# Designing a minibinder against an AIG2-like domain

The surface covered by the binder is a patch of strands and neighbouring loops, with exposed aromatic rings and a scattering of acidic side chains. It belongs to a gamma-glutamylcyclotransferase AIG2-like domain-containing protein from Gammaproteobacteria.

Target sequence: MAGLEGGQILYYAYGSNLHPERLGARIPSSRLLGTAELSGYQLLFHKRGADQSAKCNALFTGDDKHLLLGALFAMDAAEKPILDEIEGAGYVVSEVMVKHQGDEHLAFMYVAEPDYIDESLKPYQWYKEFVYHGARFLAFPERYIGDLIDVAAVDDADSERHARNERVLARMR

The binder is an 83-residue helical protein that meets this patch with its second and third helices.

Starting design: TLAEYEREARRILRTVERRARRGRSRRAYYSGNQALERLYERAFREDDERAIALIREYVRVLAAFLRSGGEREFERRLARLLR

Modelled complex:
């Protein structure tokens, strides 16, 4: 983005980090700039997480009928290693040109490594709700949100993990 | 140059073909797709509209992999593209 302070980079979040409450808790320098679009990509829930559930991926299709919606954040470059660790194994960085308020910006996003794609997994319901509430907060179009609602999810049998994530979600509702 | 972009895109799809024949078809697809994405991102940053259009055509050939009869359909379209 023109006008970025020295040492800042642009992060494009399209999944569970859409809501600034979730990202801000882990990346204090993060500042939401607004919604951004990425043409030629599809949102899929097929990246295998450490908890054996599906997490978000941005699948490149090159088809301009496919539009991914996300949040554009400014953050200190010095904090990127912290975000890399939070995202964990199975994601790699992709640099993309996203459109925000009619202008193109170079930002980074996380995409699934091929070995971490598992189409047999479903997201936990709490994970899907992070994505849903982020999309609602950013006022994504109803059709896009409807597609999120239609994603099949499963209940998390780990009661401690469920409770931890429900406490975070309570702040977004 | 456009020729350099096409040589790399062809190399990517031939690699997918070889790997798919060795049994990990979906992994081969996703690896090839990610390589095409990186090539596309480079073309996009360079504002190279011809390279962008060319890479999209190669993405469509690779995407045949995901259709019914996928790997065979991909191989048919790849052979045609590489003539």
């Amino acid at each position: 983005m023109a006008g970025l302070e020295g040492g800042q980079i642009l992060y494009y979040a399209y999944g569970s980090n859409l809501h600034p409450e979730r990202l801000g808790a882990r990346i204090p320098s993060s500042r939401l700039l607004g919604t951004a679009e990425l043409s030629g990509y599809q949102l899929l829930f097929h990246k295998r997480g450490a908890d054996q559930s599906a997490k978000c991926n941005a699948l490149f299709t090159g088809d301009d009928k496919h539009l991914l919606l996300g949040a554009l954040f400014a953050m200190d470059a010095a904090e990127k290693p912290i975000l890399d660790e939070i995202e964990g194994a199975g994601y790699v960085v992709s640099e993309v040109m996203v459109k925000h308020q009619g202008d193109e910006h170079l930002a980074f996003m996380y995409v699934a490594e091929p070995d971490y794609i598992d189409e047999s997994l479903k997201p936990y319901q709490w994970y899907k709700e992070f994505v849903y509430h982020g999309a609602r907060f950013l006022a994504f179009p109803e059709r896009y949100i409807g597609d999120l609602i239609d994603v099949a999810a499963v209940d998390d049998a780990d009661s401690e993990r469920h409770a931890r994530n429900e406490r975070v979600l309570a702040r977004m509702r | 140059t456009l020729a350099e972009y096409e040589r790399e895109a062809r190399r990517i799809l031939r690699t997918v073909e070889r790997r798919a024949r060795r049994g990990r078809s979906r992994r081969a697809y996703y690896s090839g797709n990610q390589a095409l994405e990186r090539l596309y991102e480079r073309a996009f940053r360079e504002d190279d509209e011809r390279a962008i259009a060319l890479i999209r055509e190669y993405v469509r050939v690779l995407a045949a992999f995901l259709r019914s009869g996928g790997e065979r359909e991909f191989e048919r379209r790849l052979a045609r593209l590489l003539r």

Every structure here is computed, and every effect on binding is a judgement from a prediction model's scoring, not a measurement. Each step alters the incumbent, meaning the best design so far, and is compared with it.

## Glu37Asp, Arg38Lys and Arg56Phe

What happens when helix 2 takes Glu37Asp and Arg38Lys, and helix 3 takes Arg56Phe? The variant is far inferior by the score.

In the starting design, Glu37 hydrogen-bonds to target Tyr41 and Ser94 and lies against Phe60. Arg56 bonds to the backbone of target Gly62, while Arg38 only grazes Val92. The variant cannot be placed with confidence. A shorter aspartate may fall short of its partners, and phenylalanine cannot donate arginine's hydrogen bond, but neither explanation is tested alone.

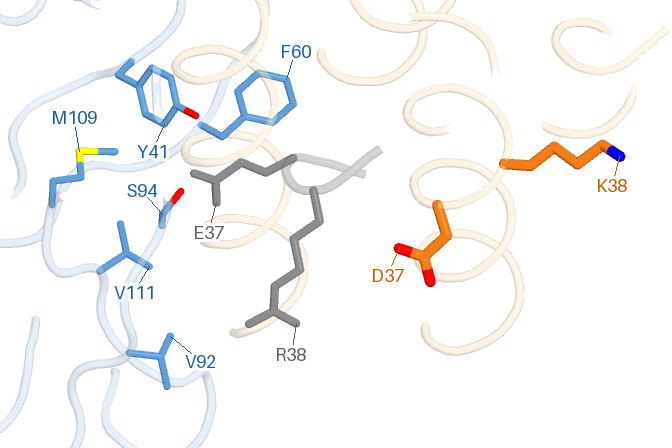
Glu37Asp and Arg38Lys, overlaid on the earlier pose near target Tyr41, Phe60, Val92 and Ser94, with old side chains gray, new ones orange and target residues blue. Each close-up shows one of several predicted models, with close polar atoms joined by dashes; a bond that most other predictions lack is treated as absent in the text.

## Arg26Asp, Arg27Gln and Asn33Ile

How does helix 2 respond to Arg26Asp, Arg27Gln and Asn33Ile? By the score, the result is far inferior.

Arg27 forms a salt bridge with target Asp115, which Gln27 merely brushes. Arg26 lies just within reach of target Glu119, whereas Asp26 finds no lasting partner. Ile33 touches target Phe60 but lacks the hydrogen bond Asn33 makes to its backbone. Lost polar bonds and added negative charge near an acidic loop could both contribute.

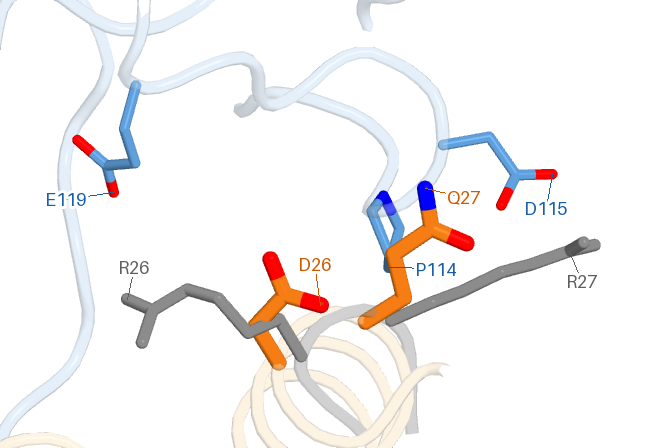
Arg27Gln and Arg26Asp beside target Pro114, Asp115 and Glu119.

## Phe44Ile, Val59Ala and Arg60Lys

What comes of Phe44Ile in helix 2 with Val59Ala and Arg60Lys in helix 3? This design is superior by the score and becomes the incumbent, carrying all three changes forward.

Ile44 keeps the contact with target Met97 and gives up Glu104. Ala59 still meets target Phe60, though no longer Thr61. Where Arg60 has no stable contact, Lys60 rests against target Gly62 and Asp63, and its backbone hydrogen-bonds to that of Thr61. Binder Glu41 also trades its bond to target Tyr41 for one to the Glu95 backbone. Smaller side chains may let helix 3 settle against the loop, though the credit belongs to the group.

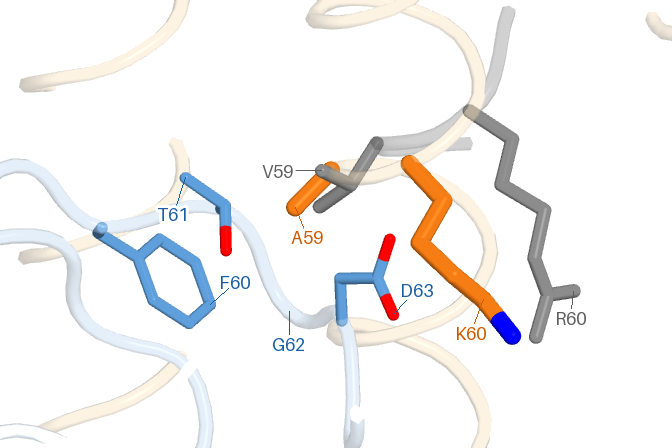
Val59Ala and Arg60Lys along target Phe60, Thr61, Gly62 and Asp63.

## Arg27Val, Ile55Phe and Ala59Thr

Where does Arg27Val in helix 2 lead, alongside Ile55Phe and Ala59Thr in helix 3? The score rates the variant inferior.

Val27 cannot form the salt bridge with target Asp115. Ile55 rests on target Phe60, but the bulkier Phe55 makes no consistent contact. Thr59 reaches both Phe60 and Thr61, so an added contact does not guarantee a better design.

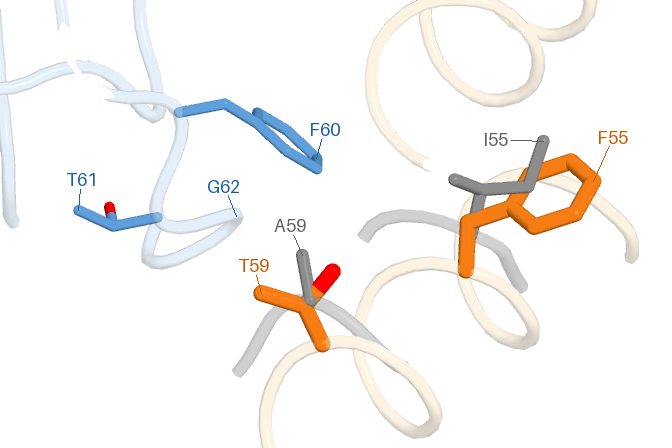
Ala59Thr and Ile55Phe near target Phe60, Thr61 and Gly62.

## Tyr30Ser, Asn33Ile and Arg38Met

What follows from Tyr30Ser, Asn33Ile and Arg38Met, all in helix 2? The design comes out far inferior by the score.

In the incumbent, Tyr30 nestles among target His46, Leu59, Pro114 and Ile117 and hydrogen-bonds to Glu119. Serine is too small to fill that space, and isoleucine cannot replace Asn33's bond to the target Phe60 backbone. Arg38 has no lasting contact to lose. The model finds no reliable placement for the variant, so these explanations rest on the old contacts.

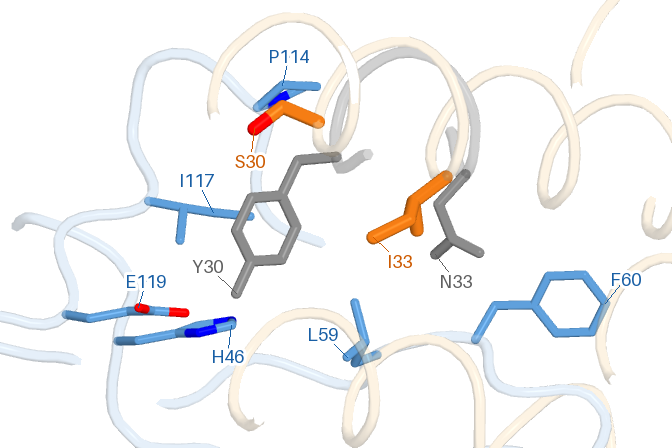
Tyr30Ser and Asn33Ile, overlaid on the earlier pose by target His46, Leu59, Phe60, Pro114, Ile117 and Glu119.

## Leu36Ala

What does Leu36Ala do by itself in helix 2? It is inferior by the score.

Both leucine and alanine only skim target Phe60, so direct contact explains little. Elsewhere, binder Tyr30 stops pressing against target Glu119, and Glu41 returns to target Tyr41. Leucine may help hold the binder's helices in position.

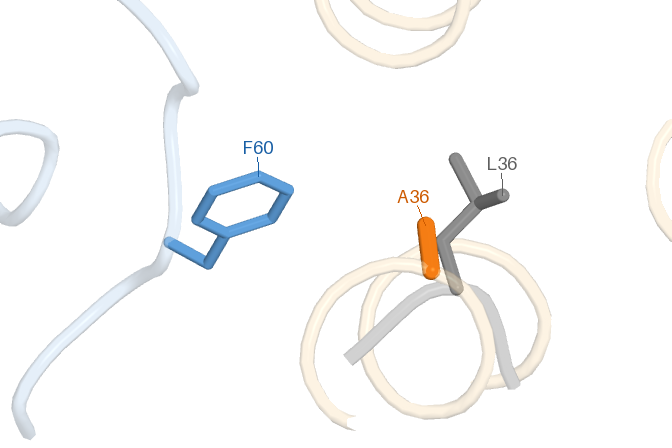
Leu36Ala next to target Phe60.

## Tyr30Arg

How does Tyr30Arg fare alone in helix 2? The score marks it as far inferior.

Of tyrosine's partners on the target, arginine keeps only Pro114, and the binder shifts position. Although a positive charge might seem suited to target Glu119, no salt bridge appears. This isolated change suggests that the site needs what tyrosine offers, a flat ring with a hydrogen-bonding tip.

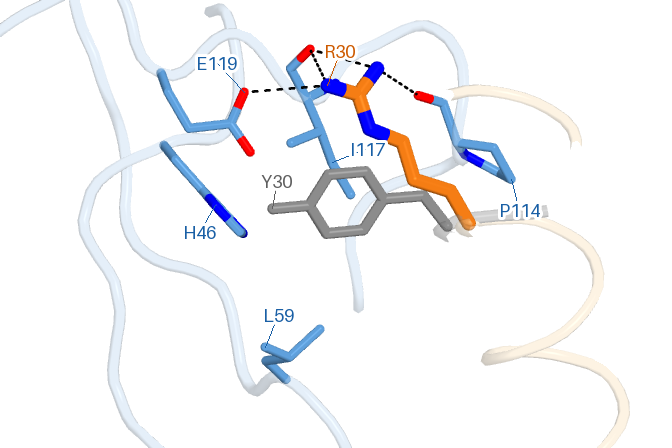
Tyr30Arg among target His46, Leu59, Pro114, Ile117 and Glu119.

## Glu37His, Tyr40Phe and Val61Ile

What is the effect of Glu37His and Tyr40Phe in helix 2 with Val61Ile in helix 3? The variant is about level by the score, and the incumbent stays.

His37 preserves the hydrogen bond to target Tyr41 and the contact with Phe60, but not the bond to Ser94. Phe40 meets target Phe60 just as tyrosine does, and position 61 stays off the interface. Keeping the aromatic contacts may be what makes this combination tolerable.

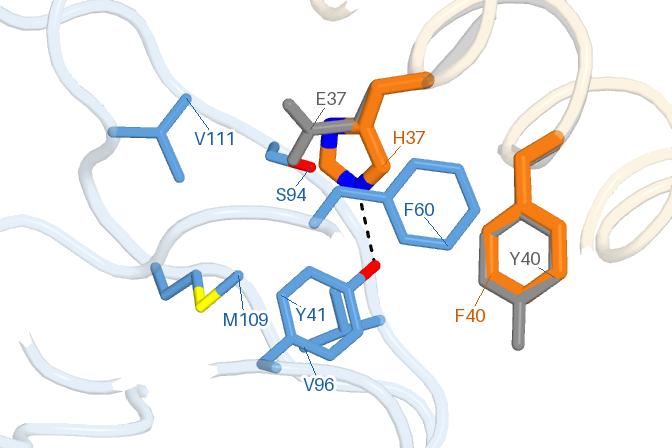
Glu37His and Tyr40Phe near target Tyr41, Phe60 and Ser94.

## Arg27Met

What about Arg27Met alone in helix 2? The score is essentially unchanged, so the change is not kept.

The salt bridge to target Asp115 disappears, and methionine lies against Pro114 instead. Either the exposed bridge is worth little or the nonpolar contact compensates. Its loss alone is therefore an unconvincing explanation for the earlier Gln27 and Val27 results.

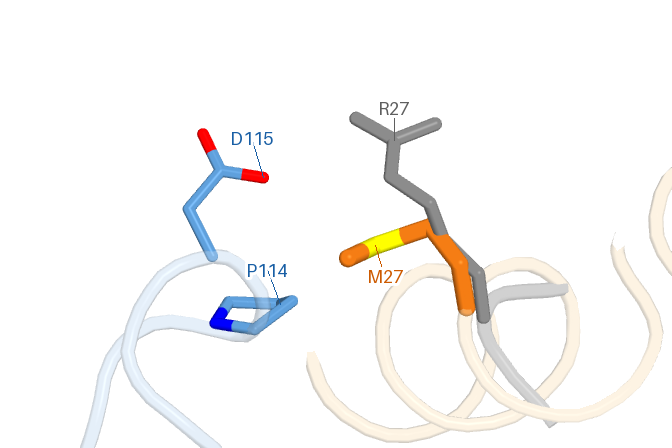
Arg27Met beside target Pro114 and Asp115.

## Arg38Lys

How does Arg38Lys in helix 2 perform without other changes? It is superior by the score and joins the incumbent.

Neither side chain holds a lasting contact with the target, and the charge is the same. Binder Ala63 now touches target Thr61, hinting at a small adjustment, but the contacts do not really explain the gain. The first step's poor result now seems more likely to stem from Glu37Asp, Arg56Phe or both.

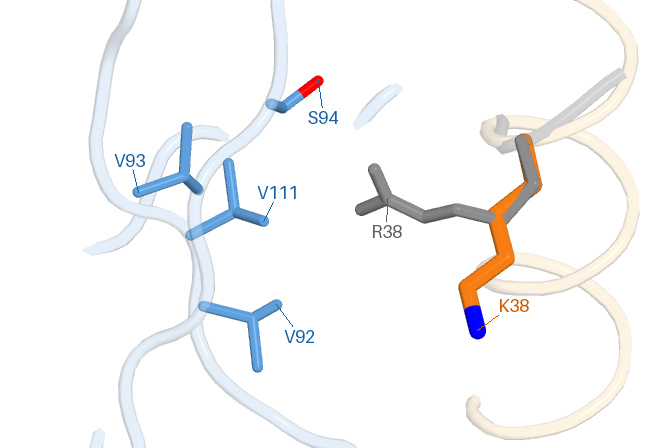
Arg38Lys near target Val92, Val93, Ser94 and Val111.

## Ser31Gly, Tyr40Phe and Arg56Phe

What results from Ser31Gly and Tyr40Phe in helix 2 plus Arg56Phe in helix 3? By the score, this design is far inferior.

In this incumbent, Arg56 hydrogen-bonds to target Ser39 and forms a salt bridge with Asp64. Phe56 offers only nonpolar contact with target Gly40, Phe60 and Gly62, and binder Lys60 loses its backbone bond to Thr61. Phe40 keeps target Phe60 and adds Tyr41. Gly31 grazes target Pro114 as serine does, but may loosen the helix. Both variants containing Arg56Phe fare badly, which casts suspicion on it without isolating it.

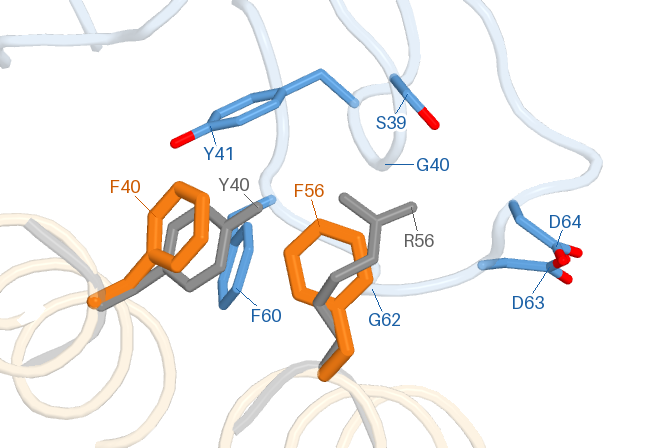
Arg56Phe and Tyr40Phe near target Ser39, Gly40, Tyr41, Phe60, Gly62 and Asp64.

## Glu6Lys, Tyr40Phe and Gly70Asp

What happens with Glu6Lys in helix 1, Tyr40Phe in helix 2 and Gly70Asp in helix 4? The combination is inferior by the score.

Positions 6 and 70 stay clear of the target, and Phe40 retains target Phe60. Binder Arg56, however, loses its hydrogen bonds to target Ser39. An indirect effect is plausible, but these contacts do not identify its source.

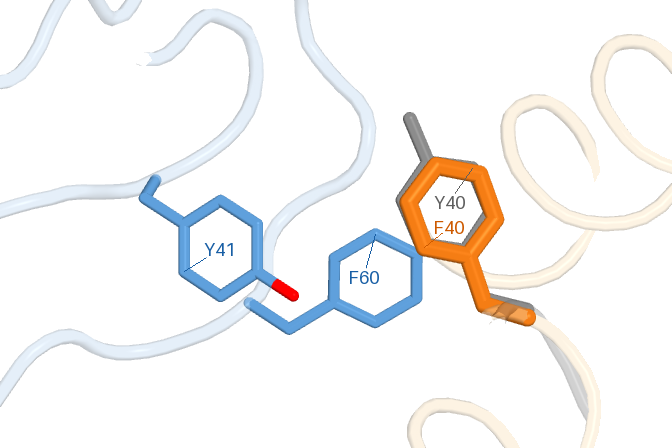
Tyr40Phe beside target Tyr41 and Phe60.

## Arg26Ala, Glu37Gln and Arg67His

How do Arg26Ala and Glu37Gln in helix 2 combine with Arg67His in a loop? The score puts the variant roughly on a par with the incumbent, which remains.

Ala26 gives up the salt bridge that Arg26 now makes with target Glu119, and His67 loses a faint contact with Asp63. Gln37 keeps target Phe60 and the bond to Ser94, but not Tyr41. Position 37 apparently need not be charged, at least in this combination.

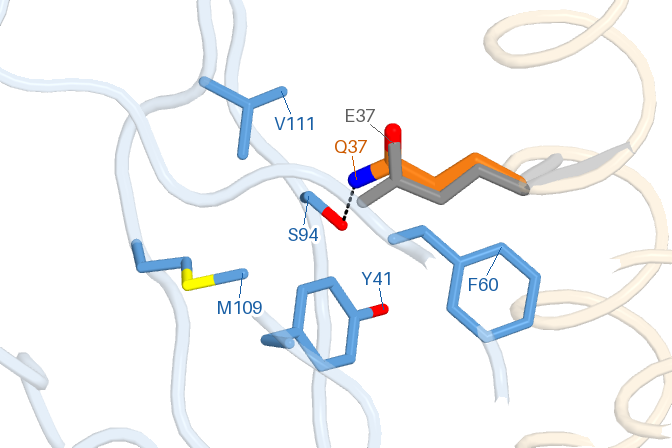
Glu37Gln near target Tyr41, Phe60 and Ser94.

## Ala64Lys

What does Ala64Lys do in helix 3? The score judges it inferior.

Neither residue makes a sustained contact with the target, so the interface offers no explanation. Alanine may simply suit the binder's own fold better.

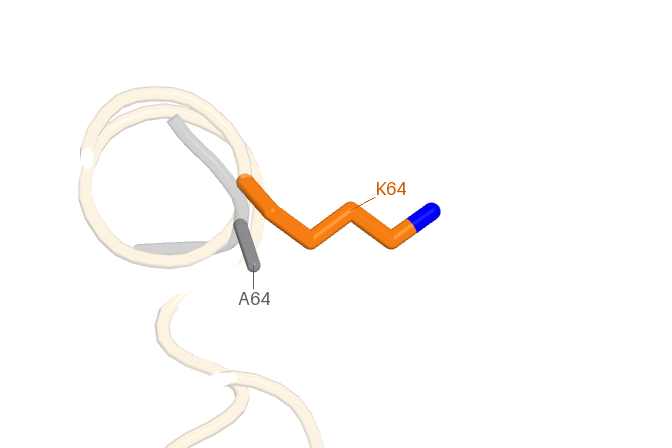
Ala64Lys, with no target residue close enough to be drawn.

## Glu37His, Arg45Phe and Ala59Leu

Where do Glu37His and Arg45Phe in helix 2 lead when paired with Ala59Leu in helix 3? The outcome is far inferior by the score.

His37 makes the same contacts as in its earlier, level variant, which points toward the other changes. Phe45 abandons the salt bridge with target Glu95, though that earlier variant also loses it. Leu59 still touches target Phe60, but its bulk may hinder the helix's approach. Binder Glu41 also loses its bond to the target Glu95 backbone.

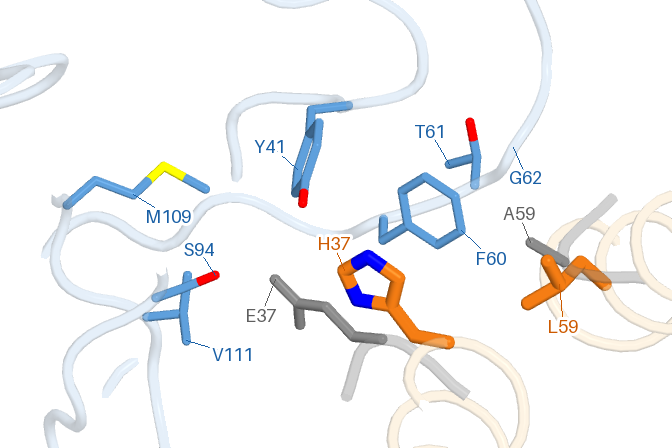
Glu37His and Ala59Leu near target Tyr41, Phe60, Thr61 and Ser94.

## What this target wants from a binder

The best design carries Arg38Lys, Phe44Ile, Val59Ala and Arg60Lys. It is far superior to the start by the score, and its interface is predicted with confidence.

Best design: TLAEYEREARRILRTVERRARRGRSRRAYYSGNQALEKLYERAIREDDERAIALIREYAKVLAAFLRSGGEREFERRLARLLR

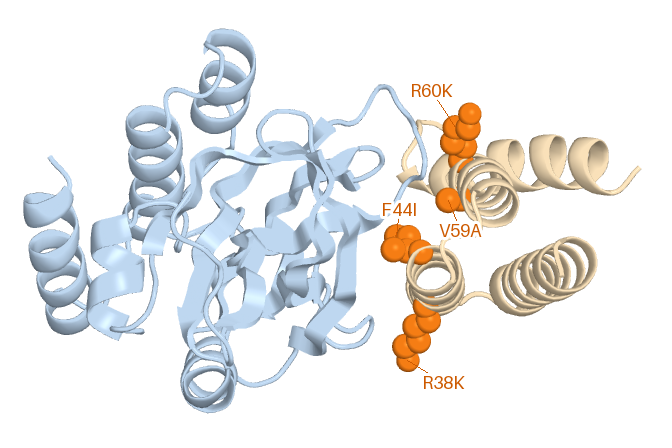
The whole complex, with the target pale blue, the binder pale orange and side chains that differ from the start as orange spheres.

The predictions favor tyrosine at binder position 30, set among target His46, Leu59, Pro114 and Ile117 and bonded to Glu119. Target Phe60 is the other focus: the best design surrounds it with Tyr40, Ile55 and Ala59, while Asn33 bonds to its backbone. Position 37 appears to want a polar side chain that reaches target Tyr41 or Ser94, with histidine and glutamine each tolerated in one combination.

Along the target loop from Thr61 to Asp64, the predictions favor Arg56 and a small residue at 59 beside Lys60. Ile44, on target Met97, arrives together with Ala59 and Lys60, whereas Lys38 helps on its own. The salt bridges from binder positions 26 and 27 look negotiable.

The clearest changes to avoid are Tyr30Arg, Leu36Ala and Ala64Lys, each inferior alone. The predictions also argue against Tyr30Ser, Asn33Ile, Glu37Asp, Arg56Phe and Ala59Leu, although these appear only in combinations.